# Mutating a nanobody against a bacterial acetyltransferase

Target, a bacterial acetyltransferase (possibly a single domain): MNANVITADIRYTDWLISHDPHVPAHWVKRCLSAGEYIITLTDAEPAGFLRYSWFWGVIPYMDMIWVIPQYRRRGIGGLLFQRWETAMREQQATQLMTSSVADEKEPQQFHRSNGFREAGAISFGKFQPQSEVFLIKDL

Starting nanobody, numbered sequentially along the chain: EVQLQASGGGLVQAGGSLRLSCAASRSISTMHAMGWYRQAPGKQRELVASIAFLGILKYPDSVKGRFAISRDNAENTVYLQMNSLKPEDTAVYYCNTESRDLGDFWGQGTQVTVSS

In silico complex, binder last:
């Protein structure tokens, strides 16, 4: 099994539109044009992705990380994160940011295992009944 | 931790219809996607429908036009309407929720068998 982690380009547009359920197609295309998707390939087939943005234009923010179900719990999430962190350090980032729904323990443990710590919580009211916990990692 | 309960499977003739339900034990964040996957013997689990924030719907070509996902937020339930069923649709169907950061919760599967 050959695994590779790369910044996605337009070749992966249709796959990302199909597998990133949280954003519309035009947003997928926008993120692709900005180099803001990292994708894993397993045996040359897409297996997962990380989408990010820039909070305040200067703090890389992990918006989403996803792995197809058959490859879960095989360390692919960690590979996506590690590739992203390396790329952000190369771009001179000094902090990383992400968030999770407050009552979801497994995602928060994933982030802590990657070196994040809690930095506060925000209530979004009707938009999201559960609080969102924000996490940071100093680089 | 949310618990998911899938139901509605069964045996149906080709060309028939079934409606699957997946009830959640509590409110699910609107930021989560909810979905249906299926797995036939010897095959990989595959997505058959998802519904996300803002009502974005996704279907693979194999079921597009035949299957429809919907969500009832007041009942914490997602449905899969399956029409024009084919023997190739025979599988165990699973529902899930997917967070933005690997927070997946899966229901027990429900068997759908389509006879010719």
């Amino acid at each position: 099994m050959n695994a590779n982690v790369i910044t996605a380009d337009i070749r992966y547009t249709d796959w990302l539109i199909s597998h990133d359920p949280h954003v519309p197609a035009h947003w997928v295309k926008r993120c692709l044009s900005a180099g803001e998707y990292i994708i894993t390939l397993t045996d040359a087939e897409p297996a997962g992705f990380l989408r990010y943005s820039w909070f305040w234009g200067v703090i890389p923010y992990m918006d989403m990380i996803w792995v197809i179900p058959q490859y879960r719990r095989r360390g692919i999430g960690g590979l996506l994160f590690q590739r992203w962190e390396t790329a952000m350090r190369e771009q001179q980032a000094t902090q990383l940011m992400t968030s999770s729904v407050a009552d979801e323990k497994e995602p928060q443990q994933f982030h802590r295992s990657n070196g994040f710590r809690e930095a506060g919580a925000i209530s979004f009211g009707k938009f999201q009944p559960q609080s969102e916990v924000f996490l940071i990692k100093d680089l | 931790e949310v618990q998911l309960q899938a139901s509605g499977g069964g045996l149906v003739q080709a060309g028939g219809s079934l409606r699957l339900s997946c009830a959640a034990s509590r409110s699910i964040s609107t930021m989560h996607a909810m979905g249906w996957y299926r797995q036939a013997p010897g095959k990989q689990r595959e997505l058959v429908a998802s519904i996300a924030f803002l009502g974005i719907l996704k279907y693979p070509d194999s079921v597009k036009g035949r299957f429809a996902i919907s969500r009832d937020n007041a009942e914490n339930t997602v449905y899969l309407q399956m029409n024009s069923l084919k023997p190739e649709d025979t599988a165990v169907y699973y529902c899930n929720t997917e967070s933005r950061d690997l927070g997946d919760f899966w229901g027990q599967g429900t068997q759908v068998t389509v006879s010719s």

No affinities were measured; every structure and binding outcome here is a computed prediction.

## 1. L102F

The nanobody's Leu102, in CDR3, hydrogen-bonded backbone to backbone with target Ile65 and nestled against Ile65, Trp66, Val67 and Phe110. For L102F, predicted binding was a loss relative to the starting design, which remained the incumbent. No reliable binding geometry emerged. An aromatic ring may have been too bulky for this hydrophobic site.

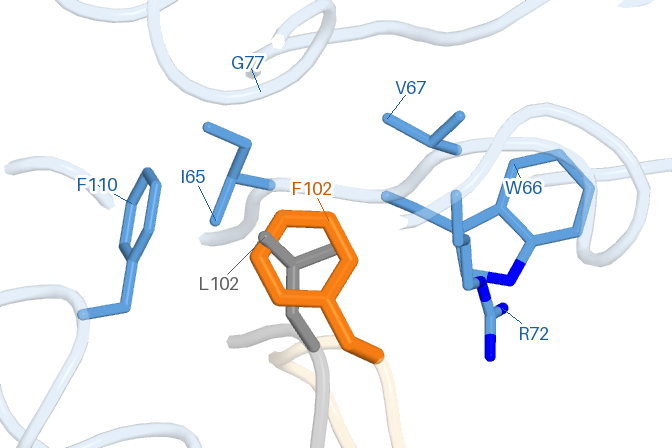
L102F near target Ile65, Trp66, Val67 and Phe110, with the old side chain gray, the new one orange and target residues blue. Throughout, dashed lines are the polar contacts of just the one model drawn; the text counts only contacts that most of the models share.

## 2. A33Y

Ala33, in CDR1, rested against target Pro21. Modeling suggested that A33Y loosened binding relative to the incumbent. The candidate could not be placed with confidence, perhaps because tyrosine needed more room than this loop of the target offered.

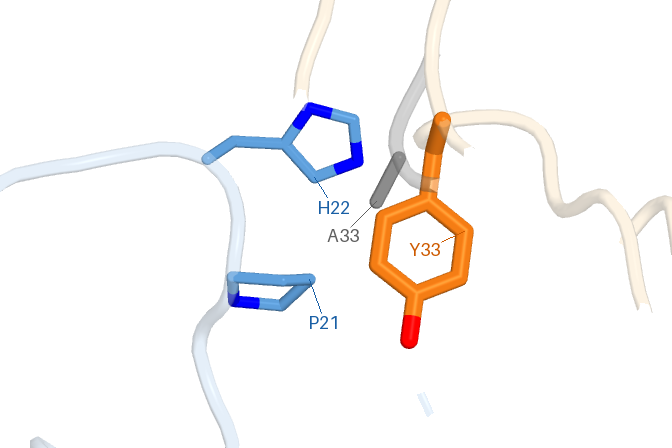
A33Y beside target Pro21 and His22.

## 3. S29T

Ser29, in CDR1, lay against target Gln128 and hydrogen-bonded to it. The S29T candidate probably bound worse, according to the prediction. Its placement was uncertain, and since threonine keeps the hydroxyl, the contacts offered no clear explanation.

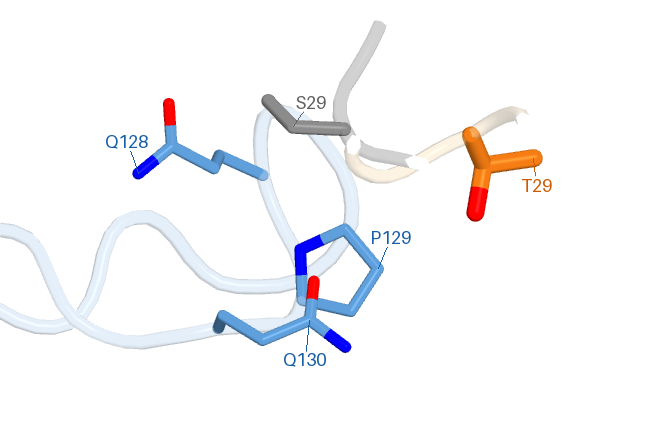
S29T beside target Gln128, Pro129 and Gln130.

## 4. R26Y and L102A

Arg26, in CDR1, had no stable target contact, while Leu102 filled the hydrophobic site by target Ile65 and Phe110. The predicted call on R26Y with L102A was sharply reduced binding. No dependable complex formed. Alanine would leave the site underfilled, although R26Y may also have contributed.

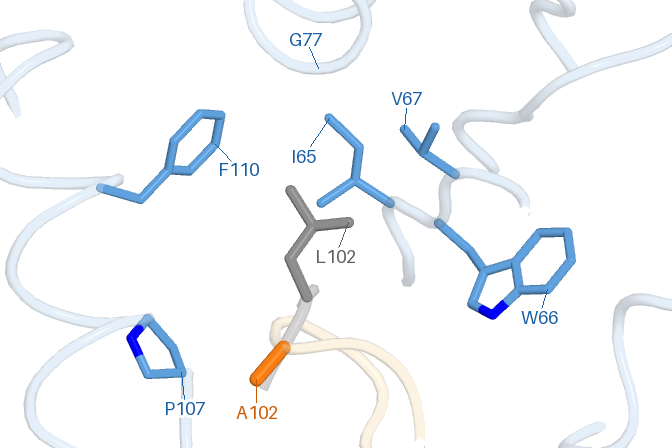
L102A among target Ile65, Trp66, Val67 and Phe110.

## 5. S99R and R100K

In CDR3, Ser99 only grazed target His22, Met64, Glu104 and Pro107. Nanobody Arg100 contacted target His22 and Met64, paired its backbone with Ile65 and formed a salt bridge with Glu132. The S99R/R100K form was predicted to perform far worse than the incumbent, and its position was unresolved. Arginine may have crowded position 99, or lysine may have lacked the reach and hydrogen-bonding range of Arg100.

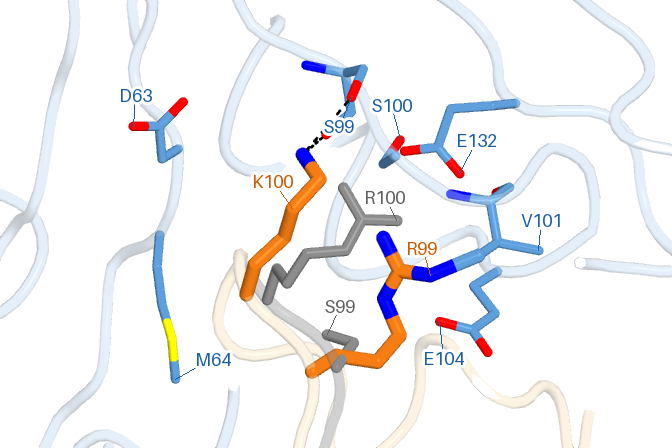
S99R and R100K near target Asp63, Met64, Glu104 and Glu132.

## 6. L102V and G103P

Leu102 sat in its hydrophobic site, and neighboring Gly103 brushed target Pro107. For L102V with G103P, computed binding showed a large loss against the incumbent. No trustworthy arrangement was found. Valine is shorter than leucine and proline restricts the backbone, so either could have disturbed the pairing with target Ile65.

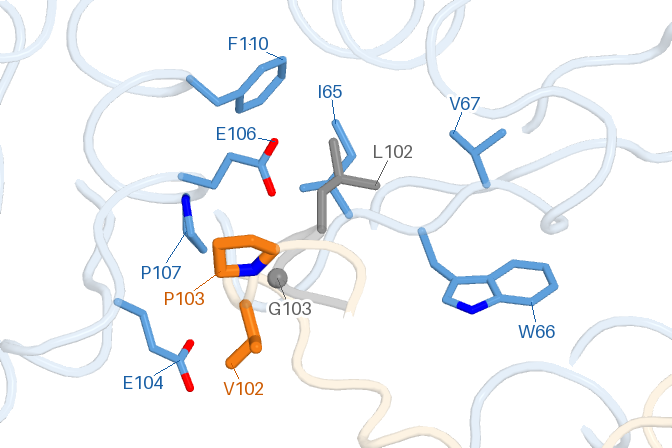
L102V and G103P, overlaid on the earlier design's pose, near target Ile65, Trp66, Pro107 and Phe110.

## 7. H32F and D104E

His32, in CDR1, hydrogen-bonded to target Glu104, and Asp104, in CDR3, formed a salt bridge with target Arg72. Modeling suggested that H32F with D104E greatly loosened binding, leaving no credible pose. Glutamate kept the charge whereas phenylalanine could not make histidine's hydrogen bond, so H32F was the likelier cause, though it was not tested alone.

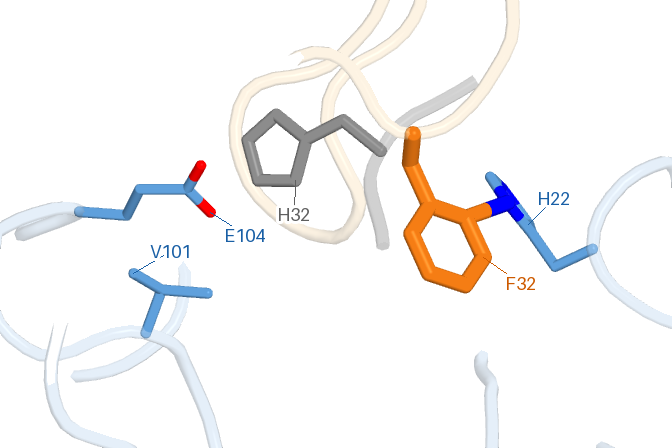
H32F near target His22, Val101 and Glu104.

## 8. S29L and I56R

Ser29 hydrogen-bonded to target Gln128, and Ile56, in CDR2, leaned on target Val23 and Pro24. The S29L/I56R candidate was predicted to bind better and became the incumbent.

The nanobody shifted. Arg56 hydrogen-bonded to the backbone of target Ile17 and Ser18, while Leu29 only skimmed target Lys126 and Phe127. Nanobody Arg26 gained a salt bridge with target Glu104 and contact with Gln130, and nanobody Leu54 met target His22. In exchange, Met31 left target Phe127, Ala33 left target Pro21, and Lys58 lost its bond to target Ile17. Arginine plausibly suited the exposed carbonyls at the end of a target helix, but neither mutation could be credited separately.

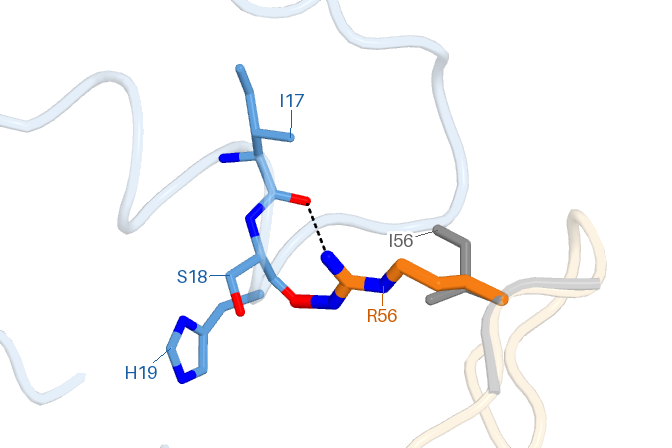
I56R near target Ile17, Ser18 and His19, with the old binder overlaid on the new pose.

## 9. S99G

Nanobody Ser99 now made only glancing contact with target Glu104 and Pro107. The predicted call on S99G was enhanced binding, and it joined the incumbent. Gly99 itself hardly met target His22 and Met64, but nanobody Met31 settled against His22 and hydrogen-bonded to it through its backbone. Removing the side chain may have let the loops seat more closely, consistent with the earlier loss involving arginine here.

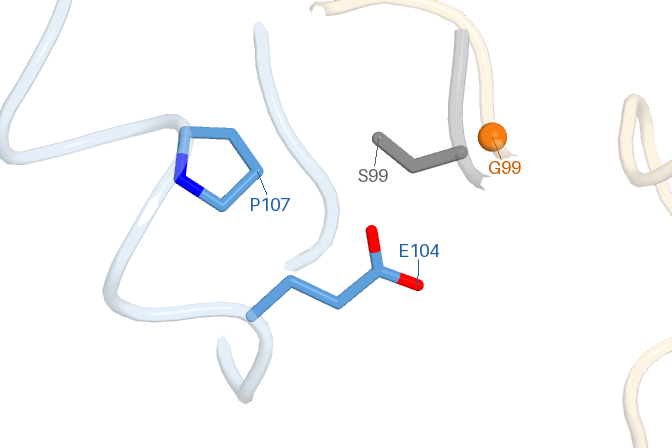
S99G near target Glu104 and Pro107.

## 10. E98K and D104V

Glu98, in CDR3, hydrogen-bonded to target Trp66, and both it and Asp104 formed salt bridges with target Arg72. The E98K/D104V form was predicted to perform far worse than the incumbent. It had no well-defined pose. Together, the mutations removed the acidic partners of Arg72 and put a positive charge nearby, which was probably repulsive.

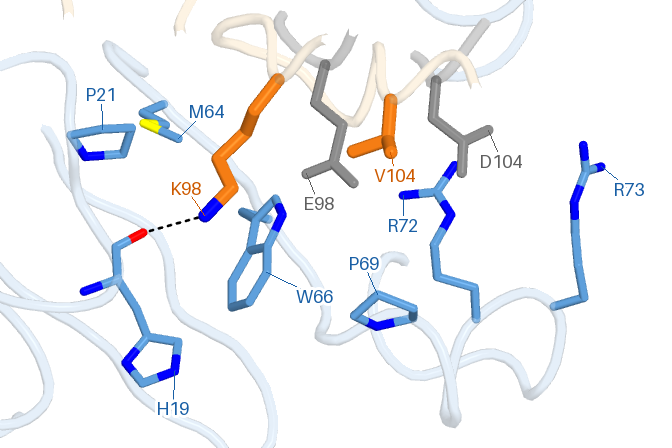
E98K and D104V near target Trp66, Pro69, Arg72 and Arg73.

## 11. D101S and L102G

Asp101, in CDR3, hydrogen-bonded to target Ser100 and His111 and lay against Pro107 and His111, close to the like charge of target Glu104. Leu102 still occupied the hydrophobic site. For D101S with L102G, predicted binding fell far below the incumbent's. The complex was unresolved, likely because adjacent polar and hydrophobic anchors were cut back together.

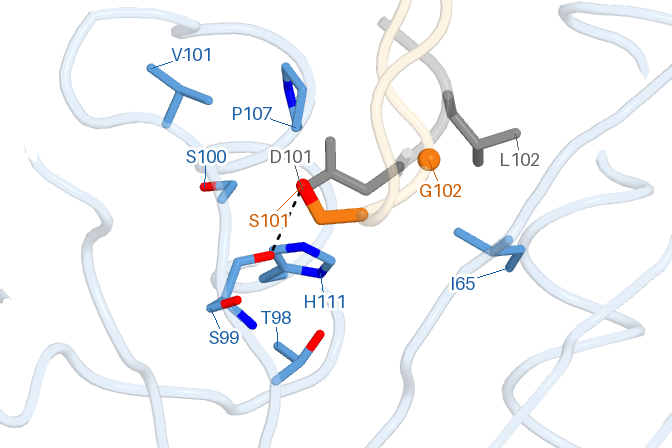
D101S and L102G near target Ile65, Ser100, Pro107 and His111.

## 12. D101G

This candidate changed only Asp101, the partner of target Ser100 and His111. Modeling suggested that D101G greatly loosened binding, with no reliable placement. Any relief from repulsion by target Glu104 apparently failed to offset losing the side chain's hydrogen bonds and packing.

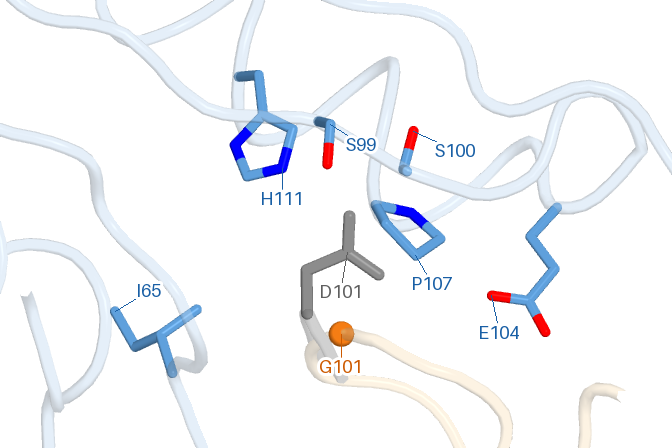
D101G near target Ser100, Glu104, Pro107 and His111.

## 13. S27N and D104N

Ser27, in CDR1, lightly touched target Pro129 and Gln130, while Asp104 paired with target Arg72. By prediction, the S27N/D104N candidate probably bound far worse.

Asn27 gained a backbone hydrogen bond to target Gln130, but Asn104 scarcely reached Arg72. Nanobody Thr30 lost its packing against target Phe127 and Gln128, although Met31, Ala33 and Glu98 made new contacts. Giving up the salt bridge with little in its place may have contributed to the loss.

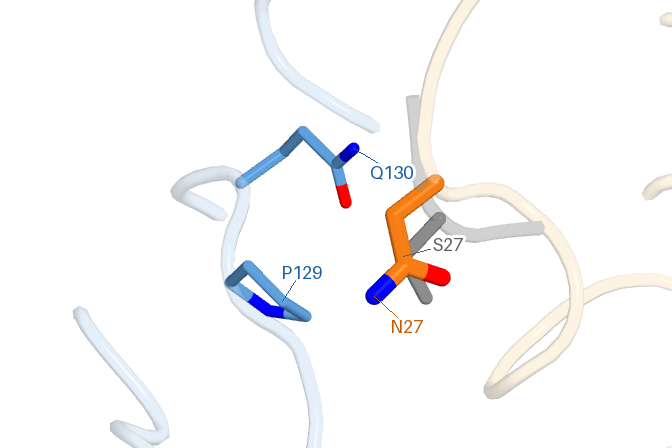
S27N beside target Pro129 and Gln130.

## 14. T30S and K58N

Thr30, in CDR1, hydrogen-bonded to the backbone of target Phe127 and rested on Phe127 and Gln128. Lys58, in CDR2, grazed target Ser18 and His19. The predicted call on T30S with K58N was strongly reduced binding.

Ser30 kept only the Gln128 contact, and Asn58 remained peripheral. Nanobody Glu1 lost its hold on target Lys105, and Met31 traded target His22 for Phe127. Threonine's methyl may have helped orient its hydroxyl, but K58N could share the responsibility.

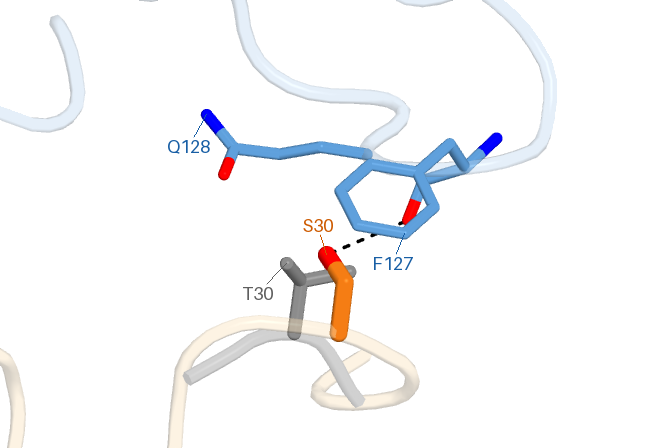
T30S beside target Phe127 and Gln128.

## 15. D101N

Asp101 was hydrogen-bonded to target Ser100 and His111. The D101N form was predicted to perform worse than the incumbent. Asn101 still lay against target Pro107 and His111 but lost the hydrogen bonds. This was a milder loss than with glycine, suggesting that the side chain's shape helped and its carboxylate added more.

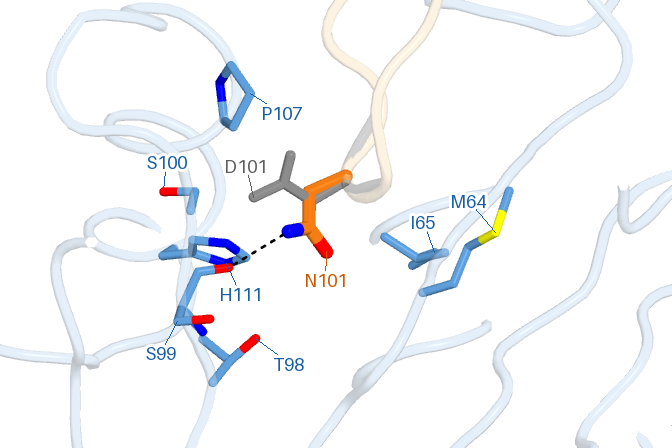
D101N near target Ser100, Pro107 and His111.

## 16. A33T and D104Y

Ala33 now just brushed target His22, and Asp104 held its salt bridge with target Arg72. For A33T with D104Y, computed binding was a gain over the incumbent, and both mutations were kept.

Thr33 hydrogen-bonded to target His22. Tyr104 lay against target Arg72 and hydrogen-bonded to the backbone of Val67, which nanobody Leu102 no longer contacted. Threonine seemingly fitted where tyrosine had not, while the ring at 104 may have offered a substitute for the salt bridge that asparagine and valine could not. Their separate contributions remained unknown.

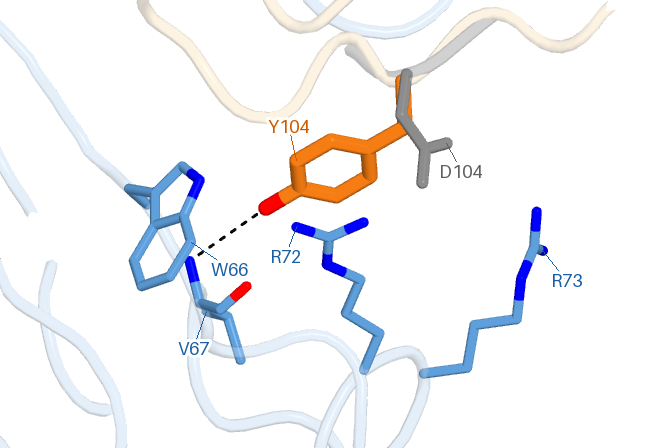
D104Y near target Trp66, Val67, Arg72 and Arg73.

## The best design and what the target wants

The best design carried S29L, A33T, I56R, S99G and D104Y. It had a confidently modeled interface and was predicted to bind far better than the start.

Final sequence: EVQLQASGGGLVQAGGSLRLSCAASRSILTMHTMGWYRQAPGKQRELVASIAFLGRLKYPDSVKGRFAISRDNAENTVYLQMNSLKPEDTAVYYCNTEGRDLGYFWGQGTQVTVSS

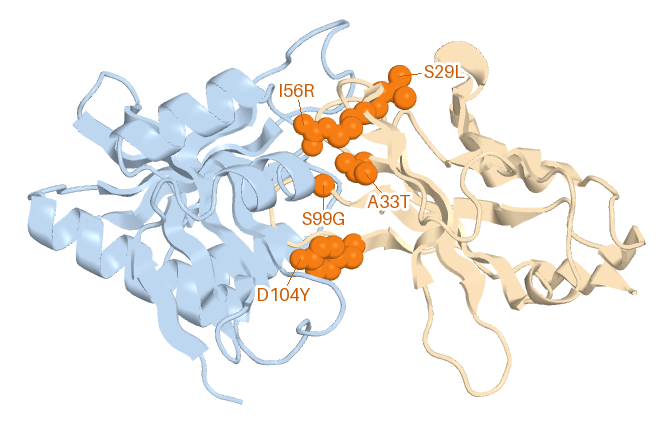
The final complex, with the target pale blue, the nanobody pale orange and side chains that differ from the start as orange spheres.

The predictions favored a CDR3 anchored along the target strand at Ile65. Single mutations supported aspartate at nanobody position 101, bonding to target Ser100 and His111; leucine over phenylalanine at 102, against target Ile65, Trp66 and Phe110; and glycine at 99. Paired mutations gave weaker support for keeping Arg100 facing target Glu132 and Glu98 facing target Trp66 and Arg72. Position 104 did not need a charge, since tyrosine served in combination with A33T.

Around that core, the favored design used polar side chains: Thr30 to the backbone of target Phe127, His32 and Arg26 to target Glu104, Thr33 to target His22, and Arg56 to the backbone of target Ile17.

The predictions disfavored large rings at nanobody positions 33 and 102 and removal of the carboxylate at 101. On the less certain evidence of paired mutations, they also argued against shrinking Leu102, crowding position 99, putting proline at 103 or placing a positive charge near target Arg72.